The starting design was an antibody Fv that lay across a strand and a neighbouring helix of its target, a DUF1652 domain-containing protein from an unclassified Pseudomonas. Every structure and every effect on binding described here was computed, not measured.

Target sequence: MFLSALELRNIVESSFLPKRCQCTLSPDLSMTVKVYSDRETDHLDLMVTGINAKHLNGCREINDLIAGLRSEMQHREANRPLHPDRKAL

Starting design: VH: EVQLVESGGGLVQPGGSLRLSCAASGFTFSDYATHWVRQAPGKGLEWVASIYLDDGDTYYADSVKGRFTISADTSKNTAYLQMNSLRAEDTAVYYCARDLGIGPYAFAYWGQGTLVTVSS VL: DIQMTQSPSSLSASVGDRVTITCRASQSIRSRLAWYQQKPGKAPKLLIYSASIYMSGVPSRFSGSRSGTDFTLTISSLQPEDFATYYCQQYYSNPYTFGQGTKVEIK

Backbone model:
Amino acid sequence: MFLSALELRNIVESSFLPKRCQCTLSPDLSMTVKVYSDRETDHLDLMVTGINAKHLNGCREINDLIAGLRSEMQHREANRPLHPDRKAL
Amino acid sequence: EVQLVESGGGLVQPGGSLRLSCAASGFTFSDYATHWVRQAPGKGLEWVASIYLDDGDTYYADSVKGRFTISADTSKNTAYLQMNSLRAEDTAVYYCARDLGIGPYAFAYWGQGTLVTVSS
Amino acid sequence: DIQMTQSPSSLSASVGDRVTITCRASQSIRSRLAWYQQKPGKAPKLLIYSASIYMSGVPSRFSGSRSGTDFTLTISSLQPEDFATYYCQQYYSNPYTFGQGTKVEIK
């Protein structure tokens, strides 16, 4: 692994500032990323489990992951399929 | 350990009904969506229905809309697919699946599947 | 509805070969694309989501990429355990749709 588990976690967590981000790594390098809402205490804007950290072998791979996670988070309210019968929120 | 176990499949005549169950364990059931995906023998995958447990929203494929109902009982950690007015083309293995969390709704965990056969 | 067109429908390959499977969306789905592997008699297994984010336990020989509405799954050096059917799937909008599948067989 190019970076230590601590270094990788710090990079991922700092990439979402000022939002609070909790990144955890299991011994088999399965990563979970939680990004908390800055609008509502303890509500999540993003939660992704099962990320393969073994593939994060350089700055490019880490940047691609963070960009992908930001894209998923930015579409949170539009993350569901559009449904013509959906009730008003 | 995340587990999903489907049950309720079987042989049914056209026009009949079946109710499939998806029993979930190893995770907080209400934090994730539950999805049904089917696969006809020798064919590809077809998404059928989804239920999002945070707001109760449901979504259906056009091929099943009006005939199938997805629901969940969070006290039992179980999702259901009520299938009415069954047709021969509904013959498939039915899988339930859980997504990755909040944001990416790809299907990360799958049950073993339950076979539904609609035949005269 | 967004149609996902997979190519090829099947292929024969030898162990060690580089294999490329493509999937084209009929309209923009951003990067909301997943790749699944399915072996006979088993449920599908998620390999890749968001076009290029890898699931835990997926070997490094698997890679995903996007160019506009064209998505590619590449296996850099095919192994015996990689003989399976592969599906792409969009999760951008309802209805979620799968490609028709690509069966990878031993030559």

Binder residues carry the prefix H: (heavy chain) or L: (light chain) and are numbered sequentially along each chain. Residues without a prefix belong to the target.

In the starting model, CDR-H3 and CDR-L2 made backbone hydrogen bonds along the target strand, from M47 to N52. CDR-L1 and CDR-L3 met the helix around E72, while aspartates in CDR-H2 formed salt bridges with the loop residues R80 and R86. Each variant was made from, and compared with, the best design so far, called the reference.

## Variant 1: L:S56->N

L:S56, in CDR-L2, rested against S30 and G50 and shared a backbone hydrogen bond with G50. The predicted consequence of L:S56->N was weakened binding. The complex could no longer be modelled with confidence. Asparagine is polar like serine but larger, and there was probably little room so close to the target's backbone.

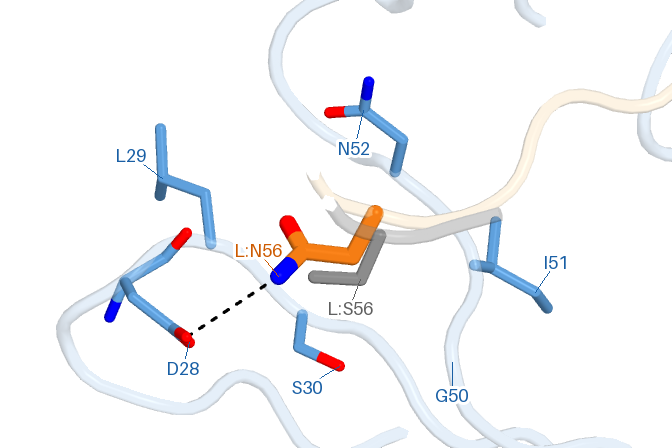
L:S56->N near S30, G50 and N52, with the old side chain in gray, the new one in orange and target residues in blue. Here and below, any dashes link polar atoms that lie close in one sampled model; a bond that most other predictions lack is treated as absent in the text.

## Variant 2: L:Y54->E and L:Y92->A

L:Y54, in CDR-L2, touched H55 and made a backbone hydrogen bond with N52, whereas L:Y92, in CDR-L3, had no lasting contact. For L:Y54->E with L:Y92->A, predicted binding held about steady, and the reference was kept.

The glutamate preserved the bond to N52 and hydrogen-bonded to H55, while the alanine made no persistent contact. Nearby, L:S60 came against H55 as L:V58 lost its backbone bond to that residue. Neither aromatic ring seemed essential, perhaps because H55 accepted a polar partner as readily.

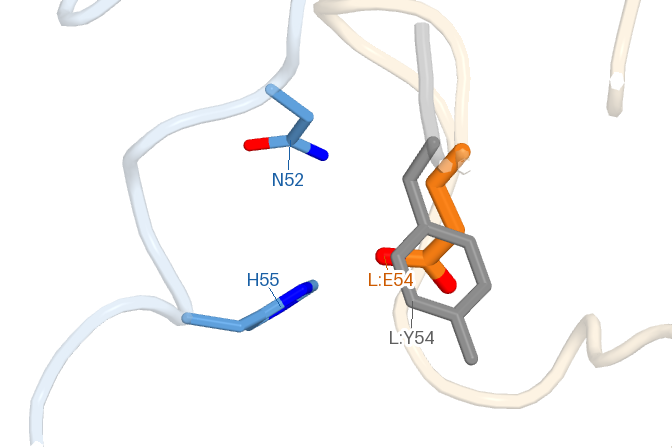
L:Y54->E beside N52 and H55.

## Variant 3: L:S50->R

L:S50, in CDR-L2, hydrogen-bonded to E72 on the helix. The L:S50->R variant was predicted to bind less strongly than the reference, and no reliable binding mode emerged. Arginine can pair with glutamate, but a site within reach of a serine hydroxyl may have been too cramped for so long a side chain.

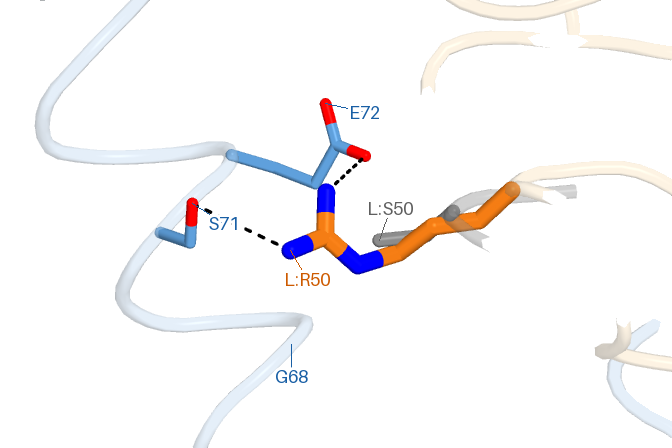
L:S50->R near G68, S71 and E72.

## Variant 4: H:L100->R

H:L100, in CDR-H3, was hydrogen-bonded through its backbone to T49. The computed verdict on H:L100->R was that it destabilized binding, and the placement of the Fv became uncertain. Since arginine offers the same backbone groups, the original contacts did not explain this. Leucine may have helped the loop hold its shape.

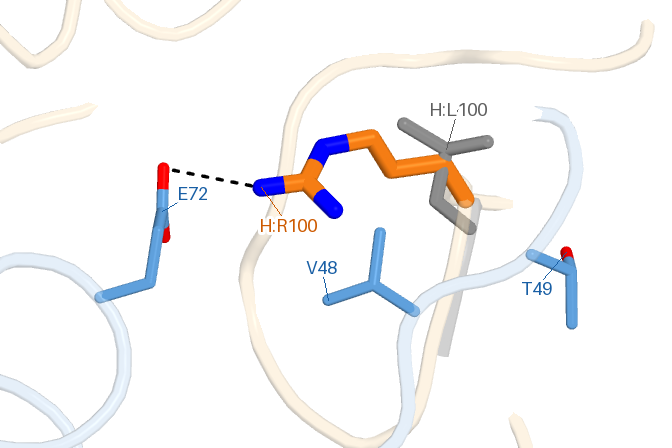
H:L100->R near V48, T49 and E72.

## Variant 5: L:S50->D and L:Y54->L

This variant altered both the serine bonded to E72 and the tyrosine beside N52 and H55. Following L:S50->D and L:Y54->L, predicted affinity decreased, with no trustworthy arrangement of the complex. An aspartate next to E72 would bring like charges together, a plausible cause, although the leucine's share could not be separated.

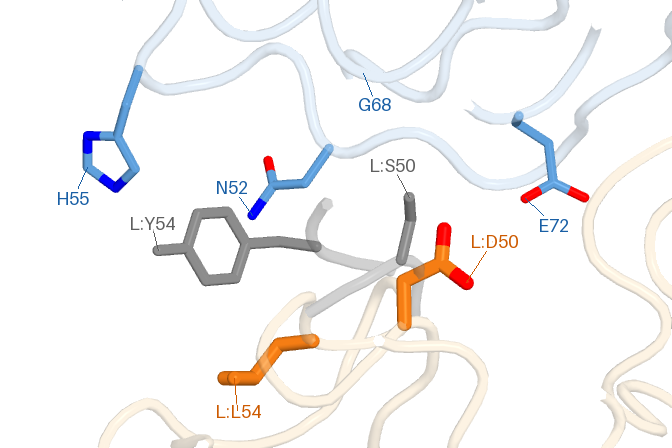
L:S50->D and L:Y54->L with N52, H55, G68 and E72.

## Variant 6: L:Y91->D

L:Y91, in CDR-L3, both leaned on E72 and hydrogen-bonded to it. The modelled consequence of L:Y91->D was weaker binding, and the interface was left poorly defined. Aspartate probably lacked the reach and surface of tyrosine, and it offered negative charge where E72 had enjoyed a hydrogen-bond donor.

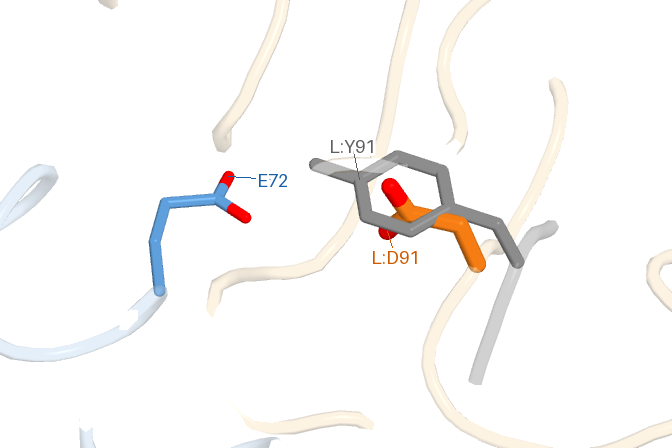
L:Y91->D beside E72.

## Variant 7: L:S56->L and L:Y92->V

L:S56 sat against S30 and G50, while L:Y92 had no regular partner. For L:S56->L with L:Y92->V, predicted binding was lower, and the Fv found no convincing position. Position 92 had already tolerated alanine, so crowding at position 56 was the likelier explanation, though the pairing left this unproven.

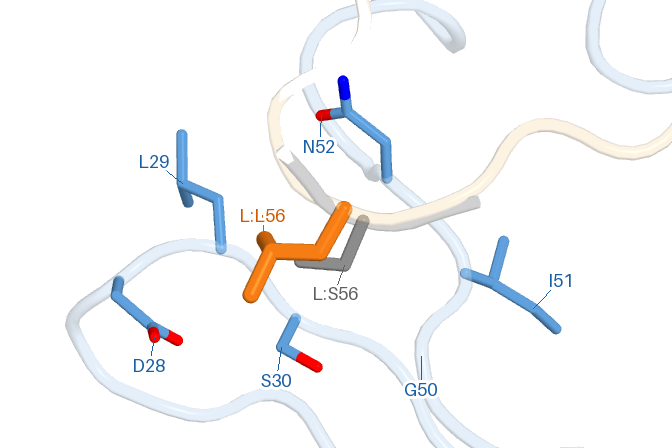
L:S56->L near S30, G50 and N52.

## Variant 8: H:P104->Y

H:P104, in CDR-H3, nestled between V48 of the strand and E72 of the helix. The H:P104->Y variant was expected to bind less strongly than the reference, and its modelled complex was unreliable. Proline is compact and restrains the backbone, so tyrosine may have both overfilled the site and loosened the loop.

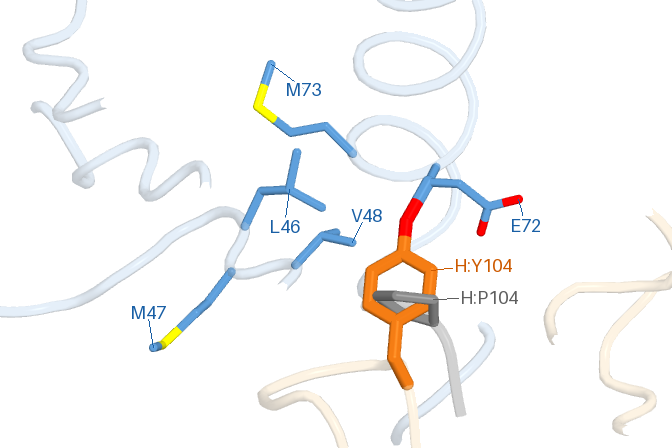
H:P104->Y near M47, V48 and E72.

## Variant 9: L:R32->L

L:R32, in CDR-L1, formed a salt bridge with E72 and touched H75. L:R32->L was judged roughly neutral for predicted binding, so the reference stayed as it was.

Leucine lay against E72 and H75. In addition, H:Y105 reached H75, and L:Y91 and L:Y92 gained backbone hydrogen bonds to it. The salt bridge thus appeared dispensable, its loss perhaps offset by a closer fit around the histidine.

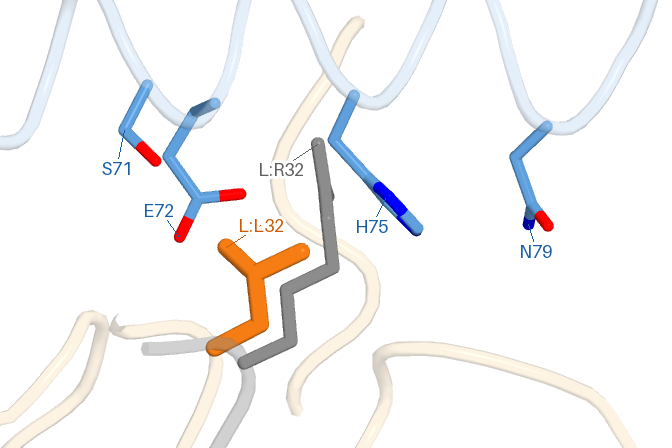
L:R32->L near S71, E72 and H75.

## Variant 10: H:D57->S and H:I102->Q

H:D57, in CDR-H2, lay against R86 and formed a salt bridge with it. H:I102, in CDR-H3, contacted L44, L46, M47 and R76 and paired its backbone with that of M47. Following H:D57->S and H:I102->Q, computed affinity fell, and no dependable complex was obtained. One mutation removed a charge partner and the other put a polar amide into a largely hydrophobic patch. Either or both could have been responsible.

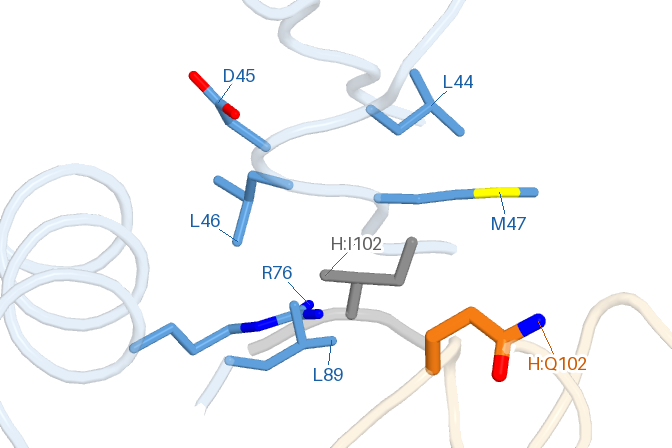
H:I102->Q near L44, L46, M47 and R76.

## Variant 11: L:I53->E

L:I53, in CDR-L2, covered L65, G68 and L69 on the helix. The predicted consequence of L:I53->E was weakened binding, with the orientation of the Fv left in doubt. Two leucines and a glycine present a nonpolar surface, which would offer a carboxylate little in return for the water it shed.

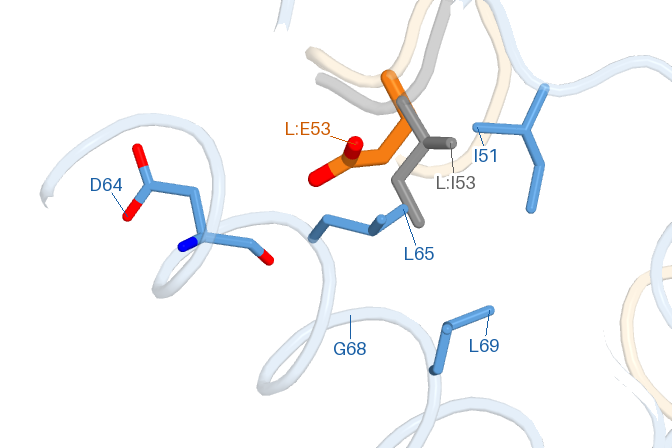
L:I53->E near L65, G68 and L69.

## Variant 12: L:R32->F and L:Y92->E

L:R32 was salt-bridged to E72 and touched H75, and L:Y92 had no steady hold on the target. For L:R32->F with L:Y92->E, predicted binding was far higher. This variant became the reference.

Phenylalanine spread across S71, E72 and H75, the glutamate made backbone hydrogen bonds to H75 and N79, and H:Y105 gained contact with H75. A broad, flat ring may have covered the helix better than arginine or leucine, but this variant alone could not divide the credit between the mutations.

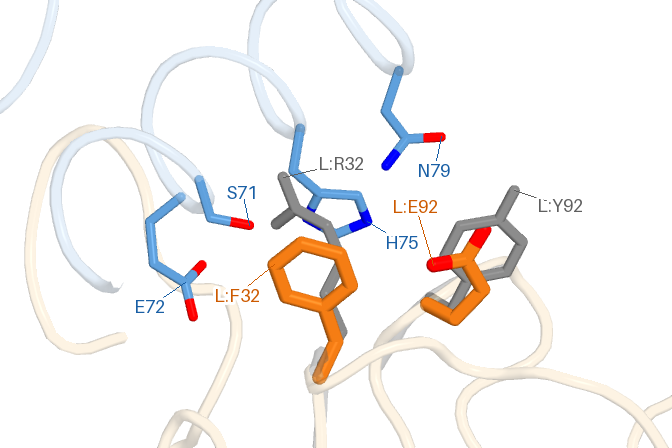
L:R32->F and L:Y92->E with S71, E72, H75 and N79.

## Variant 13: H:Y59->F and L:S56->R

In the new reference, H:Y59 of CDR-H2 had no consistent contact. L:S56 kept its earlier contacts and also hydrogen-bonded to S30 and to the backbone of G50 and I51. The variant carrying H:Y59->F and L:S56->R was predicted to bind less strongly than the reference.

The phenylalanine likewise stayed clear of the target. Arginine still touched S30 and G50 and kept the backbone pairing with G50, but the serine's other hydrogen bonds disappeared. Although the mutations were not separated, this loss suggested that a small hydroxyl suited the site, in keeping with the asparagine and leucine variants.

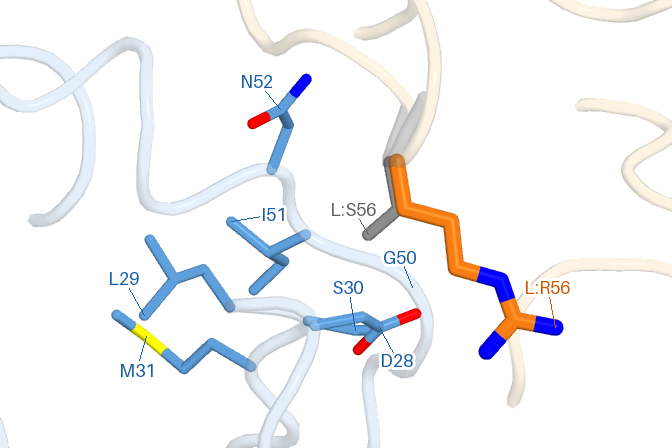
L:S56->R near S30, G50 and I51.

## Variant 14: L:E92->Y

L:E92 made backbone hydrogen bonds to H75 and N79. The computed verdict on L:E92->Y was approximately neutral, and the reference retained its glutamate.

The restored tyrosine kept the bond to H75 but not the one to N79. Because this variant differed from the starting design only by L:R32->F, it pointed to the phenylalanine as the main source of the large gain in variant 12.

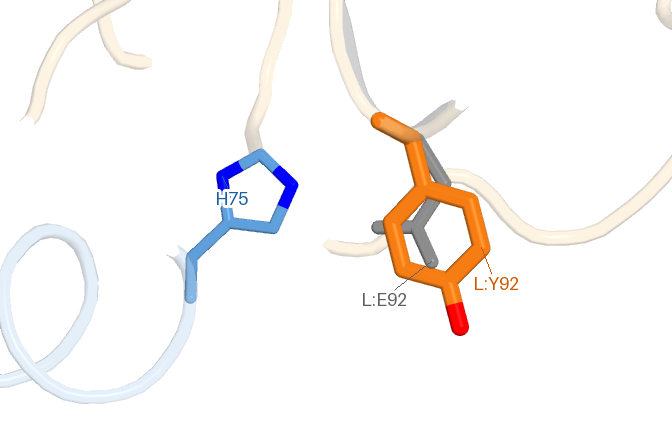
L:E92->Y beside H75.

## Variant 15: L:M55->Q

L:M55, in CDR-L2, met the target through a backbone hydrogen bond to N52. Following L:M55->Q, predicted affinity increased, and the mutation was carried into a new reference.

Glutamine made the same bond, and elsewhere H:Y105 picked up contact with R80. These contacts did not clearly account for the gain, which may have reflected an indirect effect on how the loops sat.

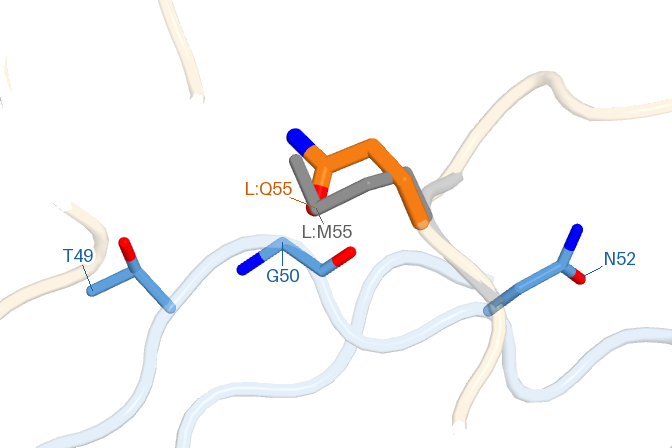
L:M55->Q near T49, G50 and N52.

## Variant 16: H:Y105->D

H:Y105, in CDR-H3, lay against H75 and R80. The predicted consequence of H:Y105->D was strengthened binding, and this variant became the reference.

The aspartate had no stable contact with the target. H:Y32 gained contact with T49, while H:D55 no longer rested against R86. Negative charge may have suited the neighbourhood of R76 and R80, but the aspartate formed no steady salt bridge, so the reason remained uncertain.

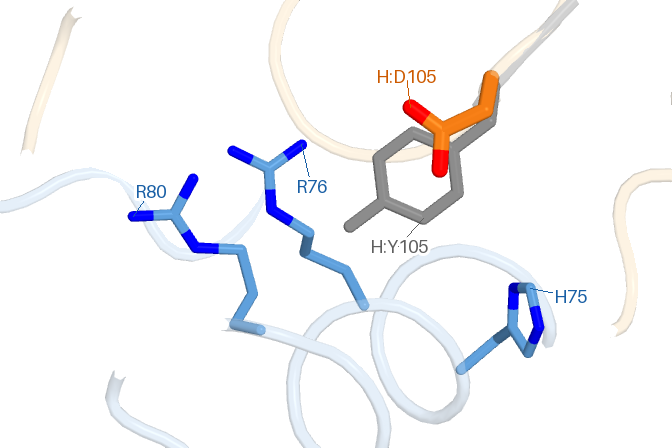
H:Y105->D near H75, R76 and R80.

## The resulting design

The best design overall carried L:R32->F, L:Y92->E, L:M55->Q and H:Y105->D. Its interface was modelled with confidence, and it was predicted to bind far better than the starting design.

Final design: VH: EVQLVESGGGLVQPGGSLRLSCAASGFTFSDYATHWVRQAPGKGLEWVASIYLDDGDTYYADSVKGRFTISADTSKNTAYLQMNSLRAEDTAVYYCARDLGIGPDAFAYWGQGTLVTVSS VL: DIQMTQSPSSLSASVGDRVTITCRASQSIRSFLAWYQQKPGKAPKLLIYSASIYQSGVPSRFSGSRSGTDFTLTISSLQPEDFATYYCQQYESNPYTFGQGTKVEIK

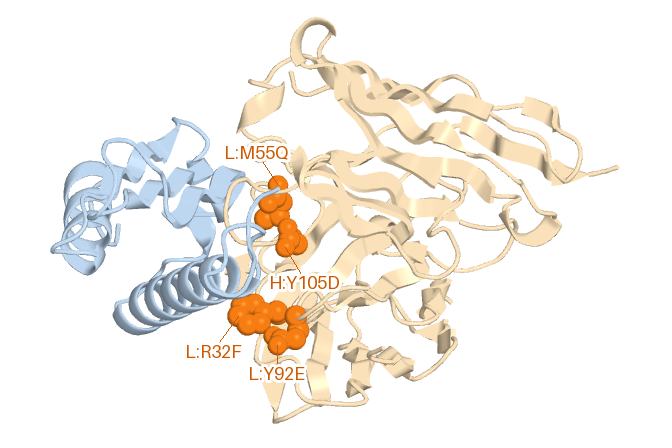
The whole final complex, with the target in pale blue, the binder in pale orange and side chains that differ from the start as orange spheres.

## What the predictions favored

On the helix, the predictions favored an aromatic ring at L:32 over S71, E72 and H75, and a hydrophobic side chain at L:53 against L65 and G68. E72 was well served by the neutral hydroxyls of L:S50 and L:Y91, and needed no salt bridge from L:32.

Along the strand, they favored backbone pairing from H:L100, H:I102, L:Y54 and L:S56, with a small serine at L:56 and a compact proline at H:104. Nonpolar H:I102 and the CDR-H2 aspartates facing R76, R80 and R86 also carried the final interface, though none was tested alone. Glutamine at L:55 and aspartate at H:105 were preferred for less evident reasons, while L:92, and apparently L:54, allowed some latitude.

The changes to avoid, on these predictions, were larger side chains at L:50, L:56 and H:104, arginine at H:100, a carboxylate on the nonpolar patch under L:53, and acidic residues in place of the hydroxyls that met E72.